The target is a putative DNA-binding transcriptional regulator.

Target sequence: MVSKKLIANAEAAASFLTLMGNEKRLLIMIYLADGEMSVGAIAEKVLLSQSALSQHLAKLRALDLVETRRDRQMIYYSCKSDAVRELLSTLDGILGEGELSQMAYRPRRSGT

Starting minibinder sequence: SPPLSADEMAEAKGRLEDIIFNGGPDEEFARLVREYRASMSEADFQELKRHFEDVYNLDLDEYLQ

Structure prediction before any mutation:
């Protein structure tokens, strides 16, 4: 069932999904949904170089999905978006037990 | 001042980002910003400012006080 509002907002919805459709940006938002992180801590957690992370953070800031807190030159990021939190919850459900579960990572079972 | 090459601009961004990423001293960051303000053309320094505003929400002019 497709609402008239979603049809009218198709461009905005596509932009949001395109931004979130990157593995590294998804991981960044997953960690930031749990709490504030410094830019250095993010880079270490998602295993990105400074330049690669800065490009992703610029994209996330451009869509207002993160907010920053400054302590002198130290920069901390946090998730600003309830929409991202809802998306992450939905993805967790559909990749776990839902219609897309066949795409989910399946750890190999150990006989020991 | 002559325009910076793309590599020189990337190096300038990287030196400032090293301080941010590693939690270096605020005085070191401010000194480097002032060095770049003095050495870069207006156009190059505005590019540097834009980068730090876009990525970090950080206004480099605050370090020129």
């Amino acid at each position: 069932m497709v609402s008239k509002k979603l049809i009218a907002n198709a461009e905005a919805a596509a932009s949001f999904l395109t931004l979130m459709g990157n593995e590294k940006r998804l991981l960044i938002m997953i960690y930031l949904a749990d709490g504030e992180m410094s830019v250095g801590a993010i880079a270490e957690k998602v295993l990105l170089s400074q330049s690669a992370l800065s490009q992703h953070l610029a994209k996330l800031r451009a869509l207002d999905l993160v907010e920053t807190r400054r302590d002198r030159q130290m920069i901390y990021y946090s998730c600003k978006s309830d929409a991202v939190r809802e998306l992450l919850s939905t993805l967790d459900g559909i990749l776990g037990e839902g219609e897309l579960s066949q795409m989910a990572y399946r750890p190999r079972r150990s006989g020991t | 001042s002559p325009p910076l090459s793309a590599d020189e601009m990337a190096e300038a961004k990287g030196r400032l980002e090293d301080i941010i990423f590693n939690g270096g001293p605020d005085e070191e960051f401010a000194r480097l910003v002032r060095e770049y303000r003095a050495s870069m053309s207006e156009a190059d320094f505005q590019e540097l400012k834009r980068h730090f505003e876009d990525v970090y929400n950080l206004d480099l002019d605050e370090y020129l006080q």

The structures and binding effects described here are plausible, but all are computed rather than measured.

## Round 1: Phe21Ser/Asp26Ala/Tyr56Ser

The starting design is the first template. Its Phe21, in helix 1, lies against the target's Val39, Gly40, Ala43, Gln50 and Leu53. Binder Asp26, in helix 2, meets target Arg72, and binder Tyr56, in helix 3, rests on target Val39 and Ile75.

Computed binding goes down sharply, and no reliable complex emerges. Serine is small and polar, so losing both aromatic rings probably leaves the target's hydrophobic surface uncovered.

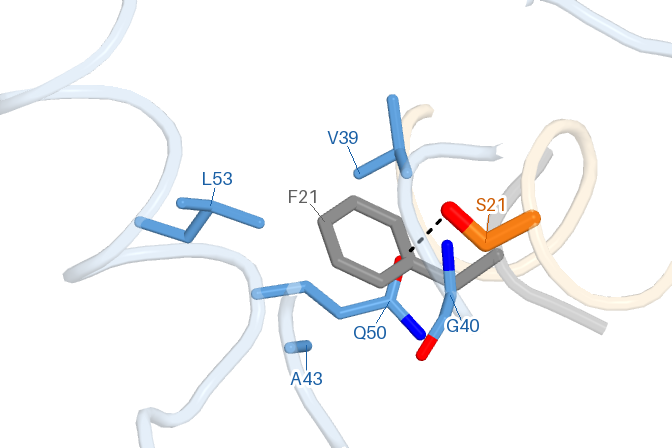
Phe21Ser beside target Val39, Ala43, Gln50 and Leu53, with the old side chain gray, the new one orange and target residues blue. Only one of the repeated predictions is pictured each time, with dashes for its possible hydrogen bonds; a bond that most other predictions lack is treated as absent in the text.

## Round 2: Glu17Met/Tyr56Phe

Binder Glu17, in helix 1, only grazes the target's Gln50 and Ser54. Binder Tyr56, against target Val39 and Ile75, keeps its ring and sheds its hydroxyl.

The variant scores far above the template and replaces it. Phe56 retains both contacts and adds target Tyr77, while Met17 stays at the fringe. Less polar side chains may be easier to bury here, though either mutation could be responsible.

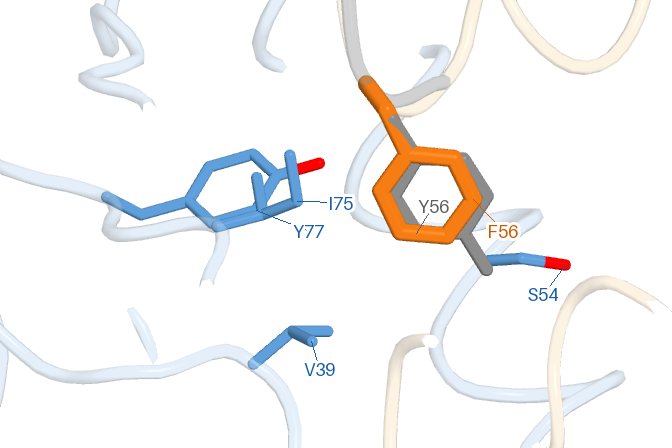
Tyr56Phe among target Val39, Ser54, Ile75 and Tyr77.

## Round 3: Gly14Thr/Met17Ser/Val55Tyr

In the binder's first helix, Gly14 and Met17 both brush target Gln50. Binder Val55, in helix 3, sits against target Ser54, and its backbone hydrogen-bonds to target Tyr77.

The calculation strongly disfavors this set. Ser17 gains a hydrogen bond to target Gln50, but Tyr55, now against target Ser54 and Gln55, loses its backbone bond. Binder Phe56 also parts from target Val39 and Tyr77, suggesting that the bulky tyrosine disturbs the seating of helix 3.

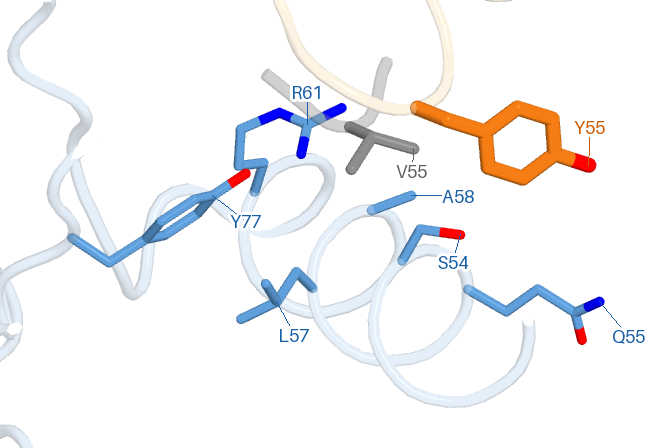
Val55Tyr with target Ser54, Gln55, Arg61 and Tyr77.

## Round 4: Asp54Trp/Val55Tyr/Asn57Ala

Val55Tyr returns with different partners. The backbone of binder Asp54 hydrogen-bonds to target Arg61, and binder Asn57, in the loop after helix 3, contacts target Arg61 and Thr68.

This design is expected to be a weaker binder than the template. Trp54 reaches target Ala58, but Ala57 gives up target Thr68 and a hydrogen bond to Arg61. Binder Phe56 again leaves target Val39, a loss shared by both Tyr55 variants that hints at crowding.

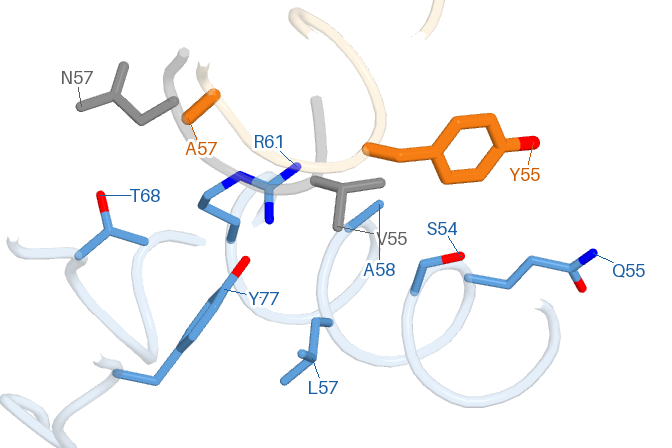
Val55Tyr/Asn57Ala near target Ser54, Arg61, Thr68 and Tyr77.

## Round 5: Phe21Gln/Phe56Glu/Tyr63Gln

Three binder rings become polar side chains. Phe21 and Phe56 share target Val39, while Tyr63, in helix 4, leans on target Arg70 and hydrogen-bonds to it.

The result scores far below the template and cannot be placed on the target with confidence. A likely cost is putting glutamate's charge beside the target's nonpolar Val39 and Ile75, on top of the lost aromatic packing.

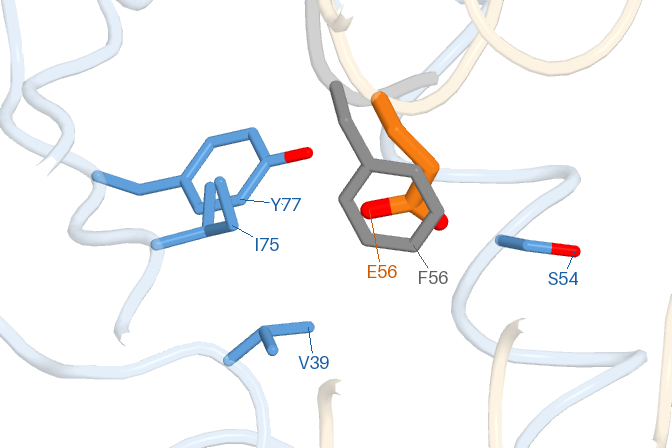
Phe56Glu laid onto the template's pose, with target Val39, Ile75 and Tyr77.

## Round 6: Ile20Ser/Phe56Glu/Asn57Tyr

Binder Ile20, in helix 1, and Phe56 both touch target Ile75. Binder Asn57 lies against target Arg61 and Thr68.

Computed binding drops steeply, leaving the binding geometry uncertain. Keeping binder Phe21 is not enough here, perhaps because two hydrophobic partners of target Ile75 disappear together.

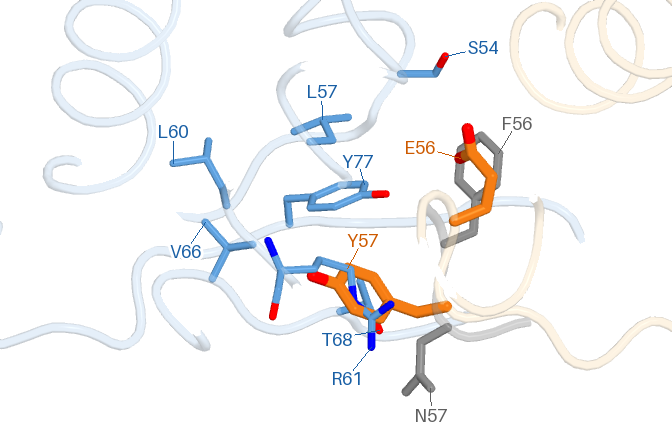
Phe56Glu/Asn57Tyr overlaid on the template's pose, near target Leu57, Arg61, Thr68 and Tyr77.

## Round 7: Glu11Leu/Phe21Tyr/His51Phe

Binder Phe21 covers the target's Val39, Ala43, Gln50 and Leu53. Binder Glu11, in helix 1, has no lasting target contact, and His51, in helix 3, just reaches target Ser54.

The calculation favors this variant, which becomes the template. Tyr21 keeps the ring's packing and adds hydrogen bonds to the target's Ser54 side chain and the backbone of Gln50 and Ser54. Leu11 and Phe51 add no contacts, and binder Phe56 slips off target Tyr77. The new hydroxyl is thus the likeliest source of the gain, although it is not tested alone.

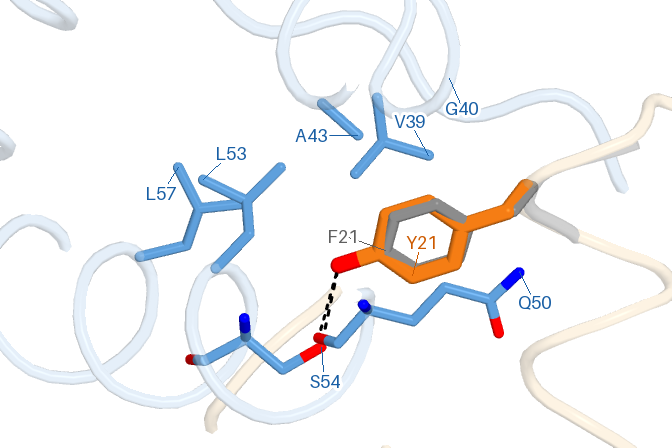
Phe21Tyr with target Val39, Ala43, Gln50, Leu53 and Ser54.

## Round 8: Tyr21Glu/Ala38Glu/Asn57Asp

Three binder positions turn acidic. Tyr21 bonds to target Gln50 and Ser54, Asn57 now bonds to target Thr68, and Ala38, in helix 2, has no regular target partner.

A much weaker binder is predicted, with no trustworthy pose. Glutamate probably cannot replace a broad ring on the target's Val39, Ala43 and Leu53, where its charge would be partly stripped of water.

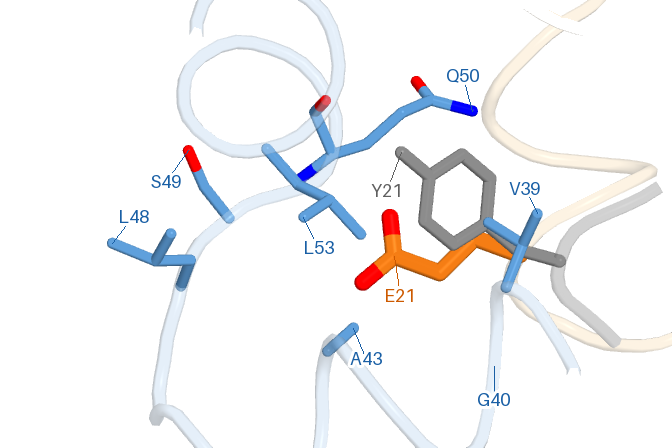
Tyr21Glu beside target Val39, Ala43, Gln50 and Leu53.

## Round 9: Ala12Val/Gly14Ala/Glu35Lys

Binder Gly14 skims target Gln50. Neither Ala12, in the binder's first helix, nor Glu35, in its second, touches the target consistently.

Computed binding goes up, and all three mutations enter the template. They make no new contacts themselves. Elsewhere, binder Phe51 settles on target Ser54 and binder Leu58 on target Ile75, while binder Tyr63 stops packing against target Arg70. The cause may be indirect: alanine generally stabilizes a helix better than glycine does.

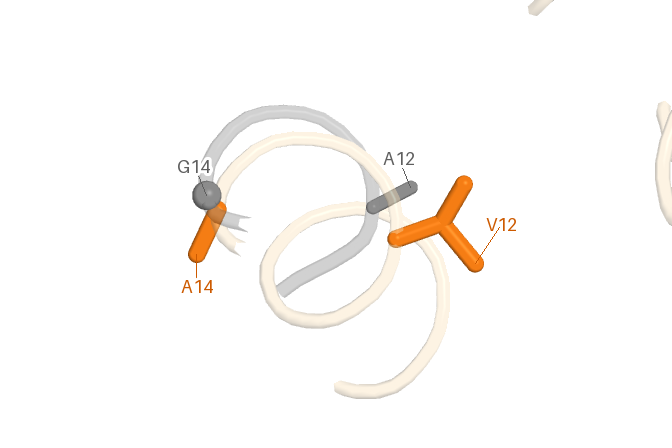
Gly14Ala/Ala12Val, with no target residue close enough to draw.

## Round 10: Met17Glu/Tyr21Phe/Lys35Glu

Three binder residues revert to their starting identities. Met17 grazes target Gln50 and Ser54, Tyr21 hydrogen-bonds to both, and Lys35 has no stable target contact.

This combination scores far below the template. Phe21 still packs but lacks the hydroxyl's bonds, and a new bond from Glu17 to target Ser54 does not compensate. The packing gained in round 9 also vanishes. This fits a useful role for the hydroxyl, though the added negative charge may matter too.

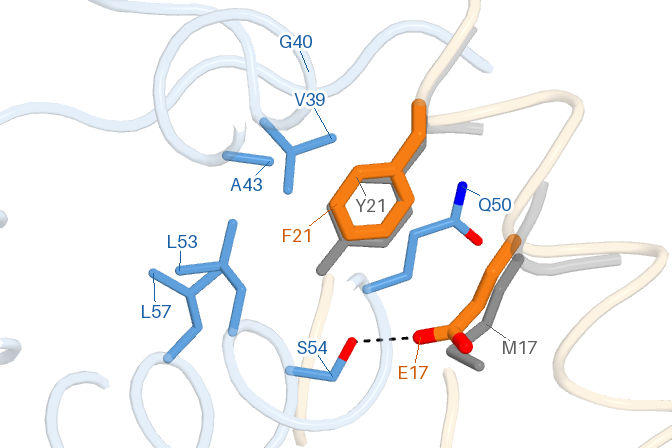
Tyr21Phe/Met17Glu near target Val39, Gln50, Leu53 and Ser54.

## Round 11: Ile20Val/Asn22Tyr/Gly24Thr

Around the end of the binder's first helix, Ile20 rests on target Ile75. Asn22 lightly touches target Gln50, as the loop residue Gly24 does target Gln73.

The variant is heavily disfavored by the calculation. Val20 hardly reaches target Ile75, Tyr22 and Thr24 gain nothing, and binder Tyr21 loses its bond to the backbone of target Ser54. The shorter side chain may loosen packing, or the loop may need glycine's flexibility.

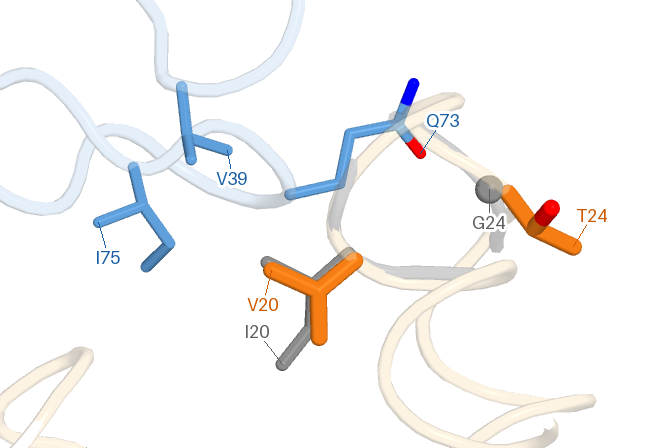
Ile20Val/Gly24Thr with target Val39, Gln73 and Ile75.

## Round 12: Asp18Leu/Phe51Leu/Glu62Thr

On the binder, Asp18 in helix 1 hydrogen-bonds to target Gln50, Phe51 lies on target Ser54, and Glu62 in helix 4 brushes target Arg70.

Computed binding goes down by a wide margin, and the complex is too uncertain to read. Leucine's side chain cannot hydrogen-bond, so losing the link to target Gln50 is one plausible cause. Losing the ring at binder position 51 is another.

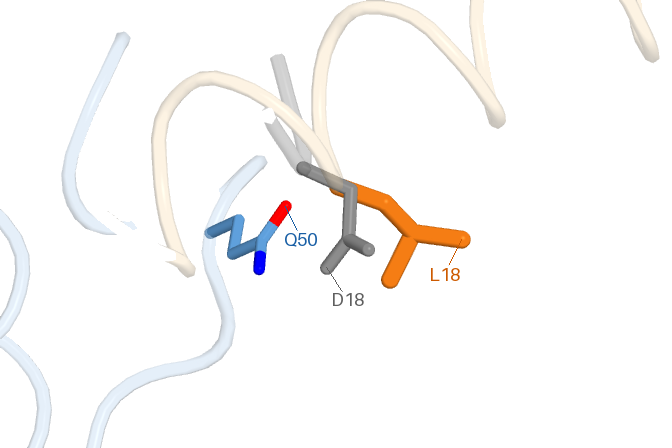
Asp18Leu laid onto the template's pose, beside target Gln50.

## Round 13: Ala14Asn/Tyr21Asn/Asn22Tyr

All three binder residues sit near target Gln50. Ala14 and Asn22 make only glancing contact, whereas Tyr21 bonds to its backbone and covers the neighboring hydrophobic patch.

The design is expected to bind much more weakly. Asn21 hydrogen-bonds to target Gln50 but no longer reaches the target's Ala43, Leu53 or Ser54. Tyr22 finds target Gly40, and new backbone bonds form with target Gln73 and Ile75. Apparently a ring one position along is no substitute for the one removed.

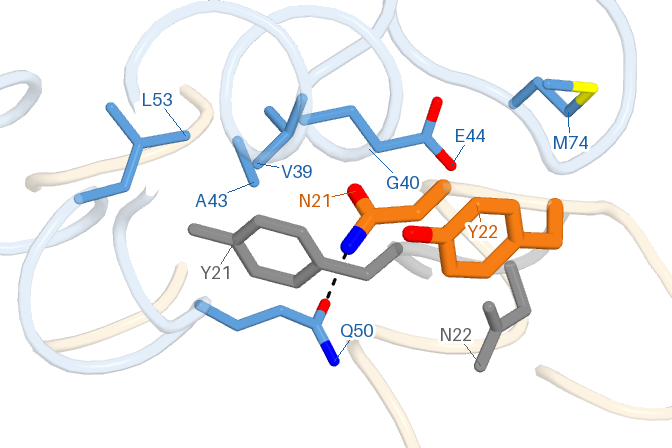
Tyr21Asn/Asn22Tyr among target Val39, Gly40, Ala43, Gln50 and Leu53.

## Round 14: Tyr21Val/Phe51Val/Leu58Val

Valine replaces three binder residues: Tyr21 on the patch around target Leu53, Phe51 on target Ser54, and the loop residue Leu58 on target Arg70 and Ile75.

The variant falls far below the template, without a dependable pose. Hydrophobicity alone seems insufficient, since valine has less reach than any of these residues and is also a poor helix former.

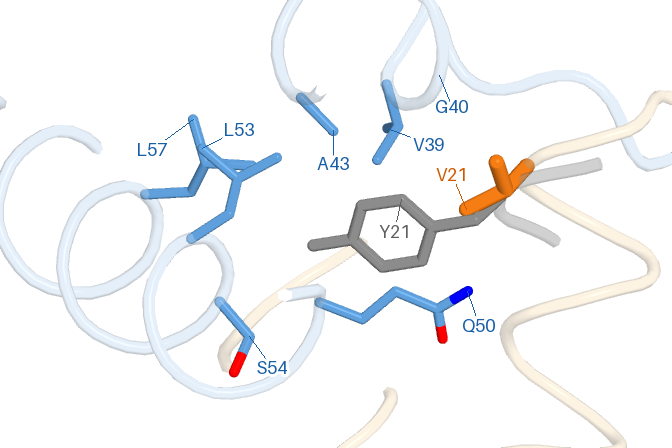
Tyr21Val with target Val39, Ala43, Gln50, Leu53 and Ser54.

## Round 15: Glu53Trp/Val55Tyr/Asn57Trp

Large aromatics arrive around the end of the binder's third helix. There, Glu53 and Val55 make backbone hydrogen bonds to target Arg61 and Tyr77 respectively, and Asn57 bonds to target Thr68.

The calculation strongly disfavors the trio and settles on no clear arrangement. The added bulk may keep this stretch of backbone from approaching the target closely enough to bond.

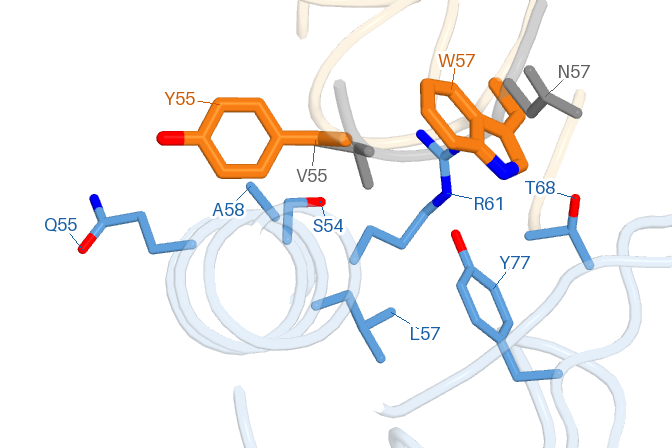
Asn57Trp/Val55Tyr superimposed on the template's pose, with target Ser54, Arg61, Thr68 and Tyr77.

## Round 16: Pro25Asn/Asn57Trp

Both mutations fall in binder loops. Pro25 skims target Gln73, while Asn57 nestles against target Arg61 and Thr68.

Computed binding goes down steeply, and no convincing complex is found. Alanine, aspartate, tyrosine and tryptophan at position 57 all appear in disfavored designs, which suggests that asparagine's compact, neutral amide suits the site. Here, removing the rigid proline could also contribute.

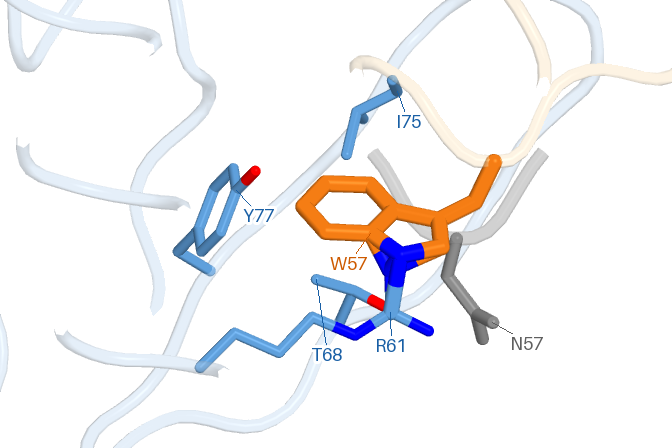
Asn57Trp near target Arg61, Thr68, Ile75 and Tyr77.

## Round 17: Tyr21Ile/Phe51Tyr/Leu58Val

Binder Tyr21 spans the target's Val39, Ala43, Gln50 and Leu53. Binder Phe51 meets target Ser54, and binder Leu58 meets target Arg70 and Ile75.

This design scores far below the template, and its placement is unresolved. Isoleucine offers neither a flat ring nor a hydroxyl, so it probably cannot reproduce tyrosine's contacts. The shorter Val58 may add to the loss.

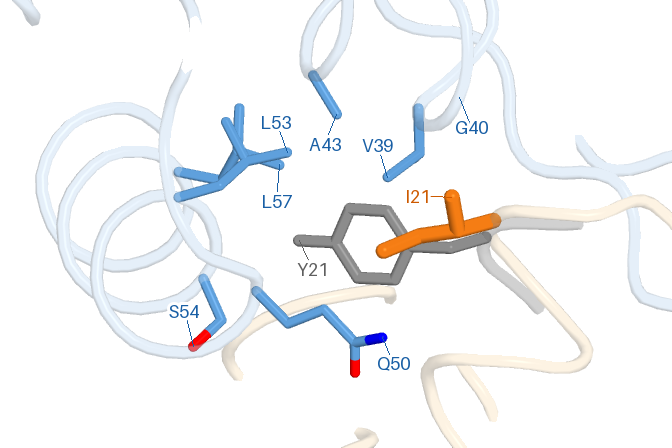
Tyr21Ile beside target Val39, Ala43, Gln50, Leu53 and Ser54.

## The final design and what the target wants

The best design is the template from round 9, which scores far above the start and has a confidently predicted interface. It carries Glu11Leu/Ala12Val/Gly14Ala/Glu17Met/Phe21Tyr/Glu35Lys/His51Phe/Tyr56Phe.

Final sequence: SPPLSADEMALVKARLMDIIYNGGPDEEFARLVRKYRASMSEADFQELKRFFEDVFNLDLDEYLQ

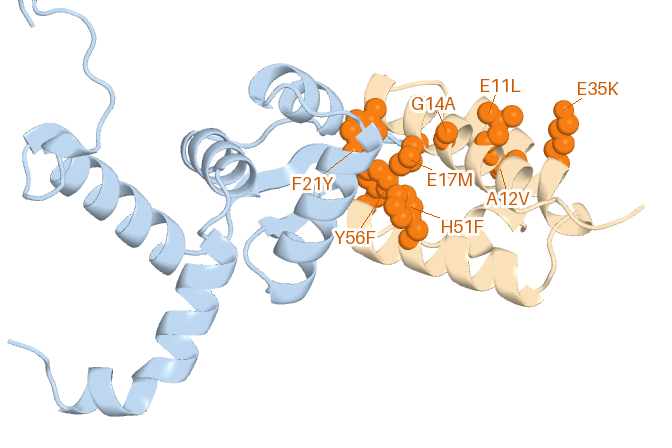
The final complex, with the target pale blue, the binder pale orange and side chains that differ from the start as orange spheres.

No mutation is tested alone, so these preferences are inferred from combinations. Above all, the predictions favor two aromatic anchors. Tyrosine at binder position 21 covers the target's Val39, Ala43 and Leu53 while hydrogen-bonding to its Gln50 and Ser54. Phenylalanine at binder position 56 covers target Val39 and Ile75.

Around them, the favored binder keeps hydrophobic support, with Ile20 and Leu58 on target Ile75 and Phe51 on target Ser54. Its short polar residues, Asp18 and Asn57, bond to target Gln50 and Thr68 respectively. A compact Val55 seems to let the backbone of binder residues 53 to 55 reach target Arg61 and Tyr77.

The predictions disfavor designs that swap either anchor for a nonaromatic side chain, shorten the supporting hydrophobic residues, or crowd binder positions 55 and 57 with large rings. New contacts at the rim do not appear to repay the loss of packing at the center.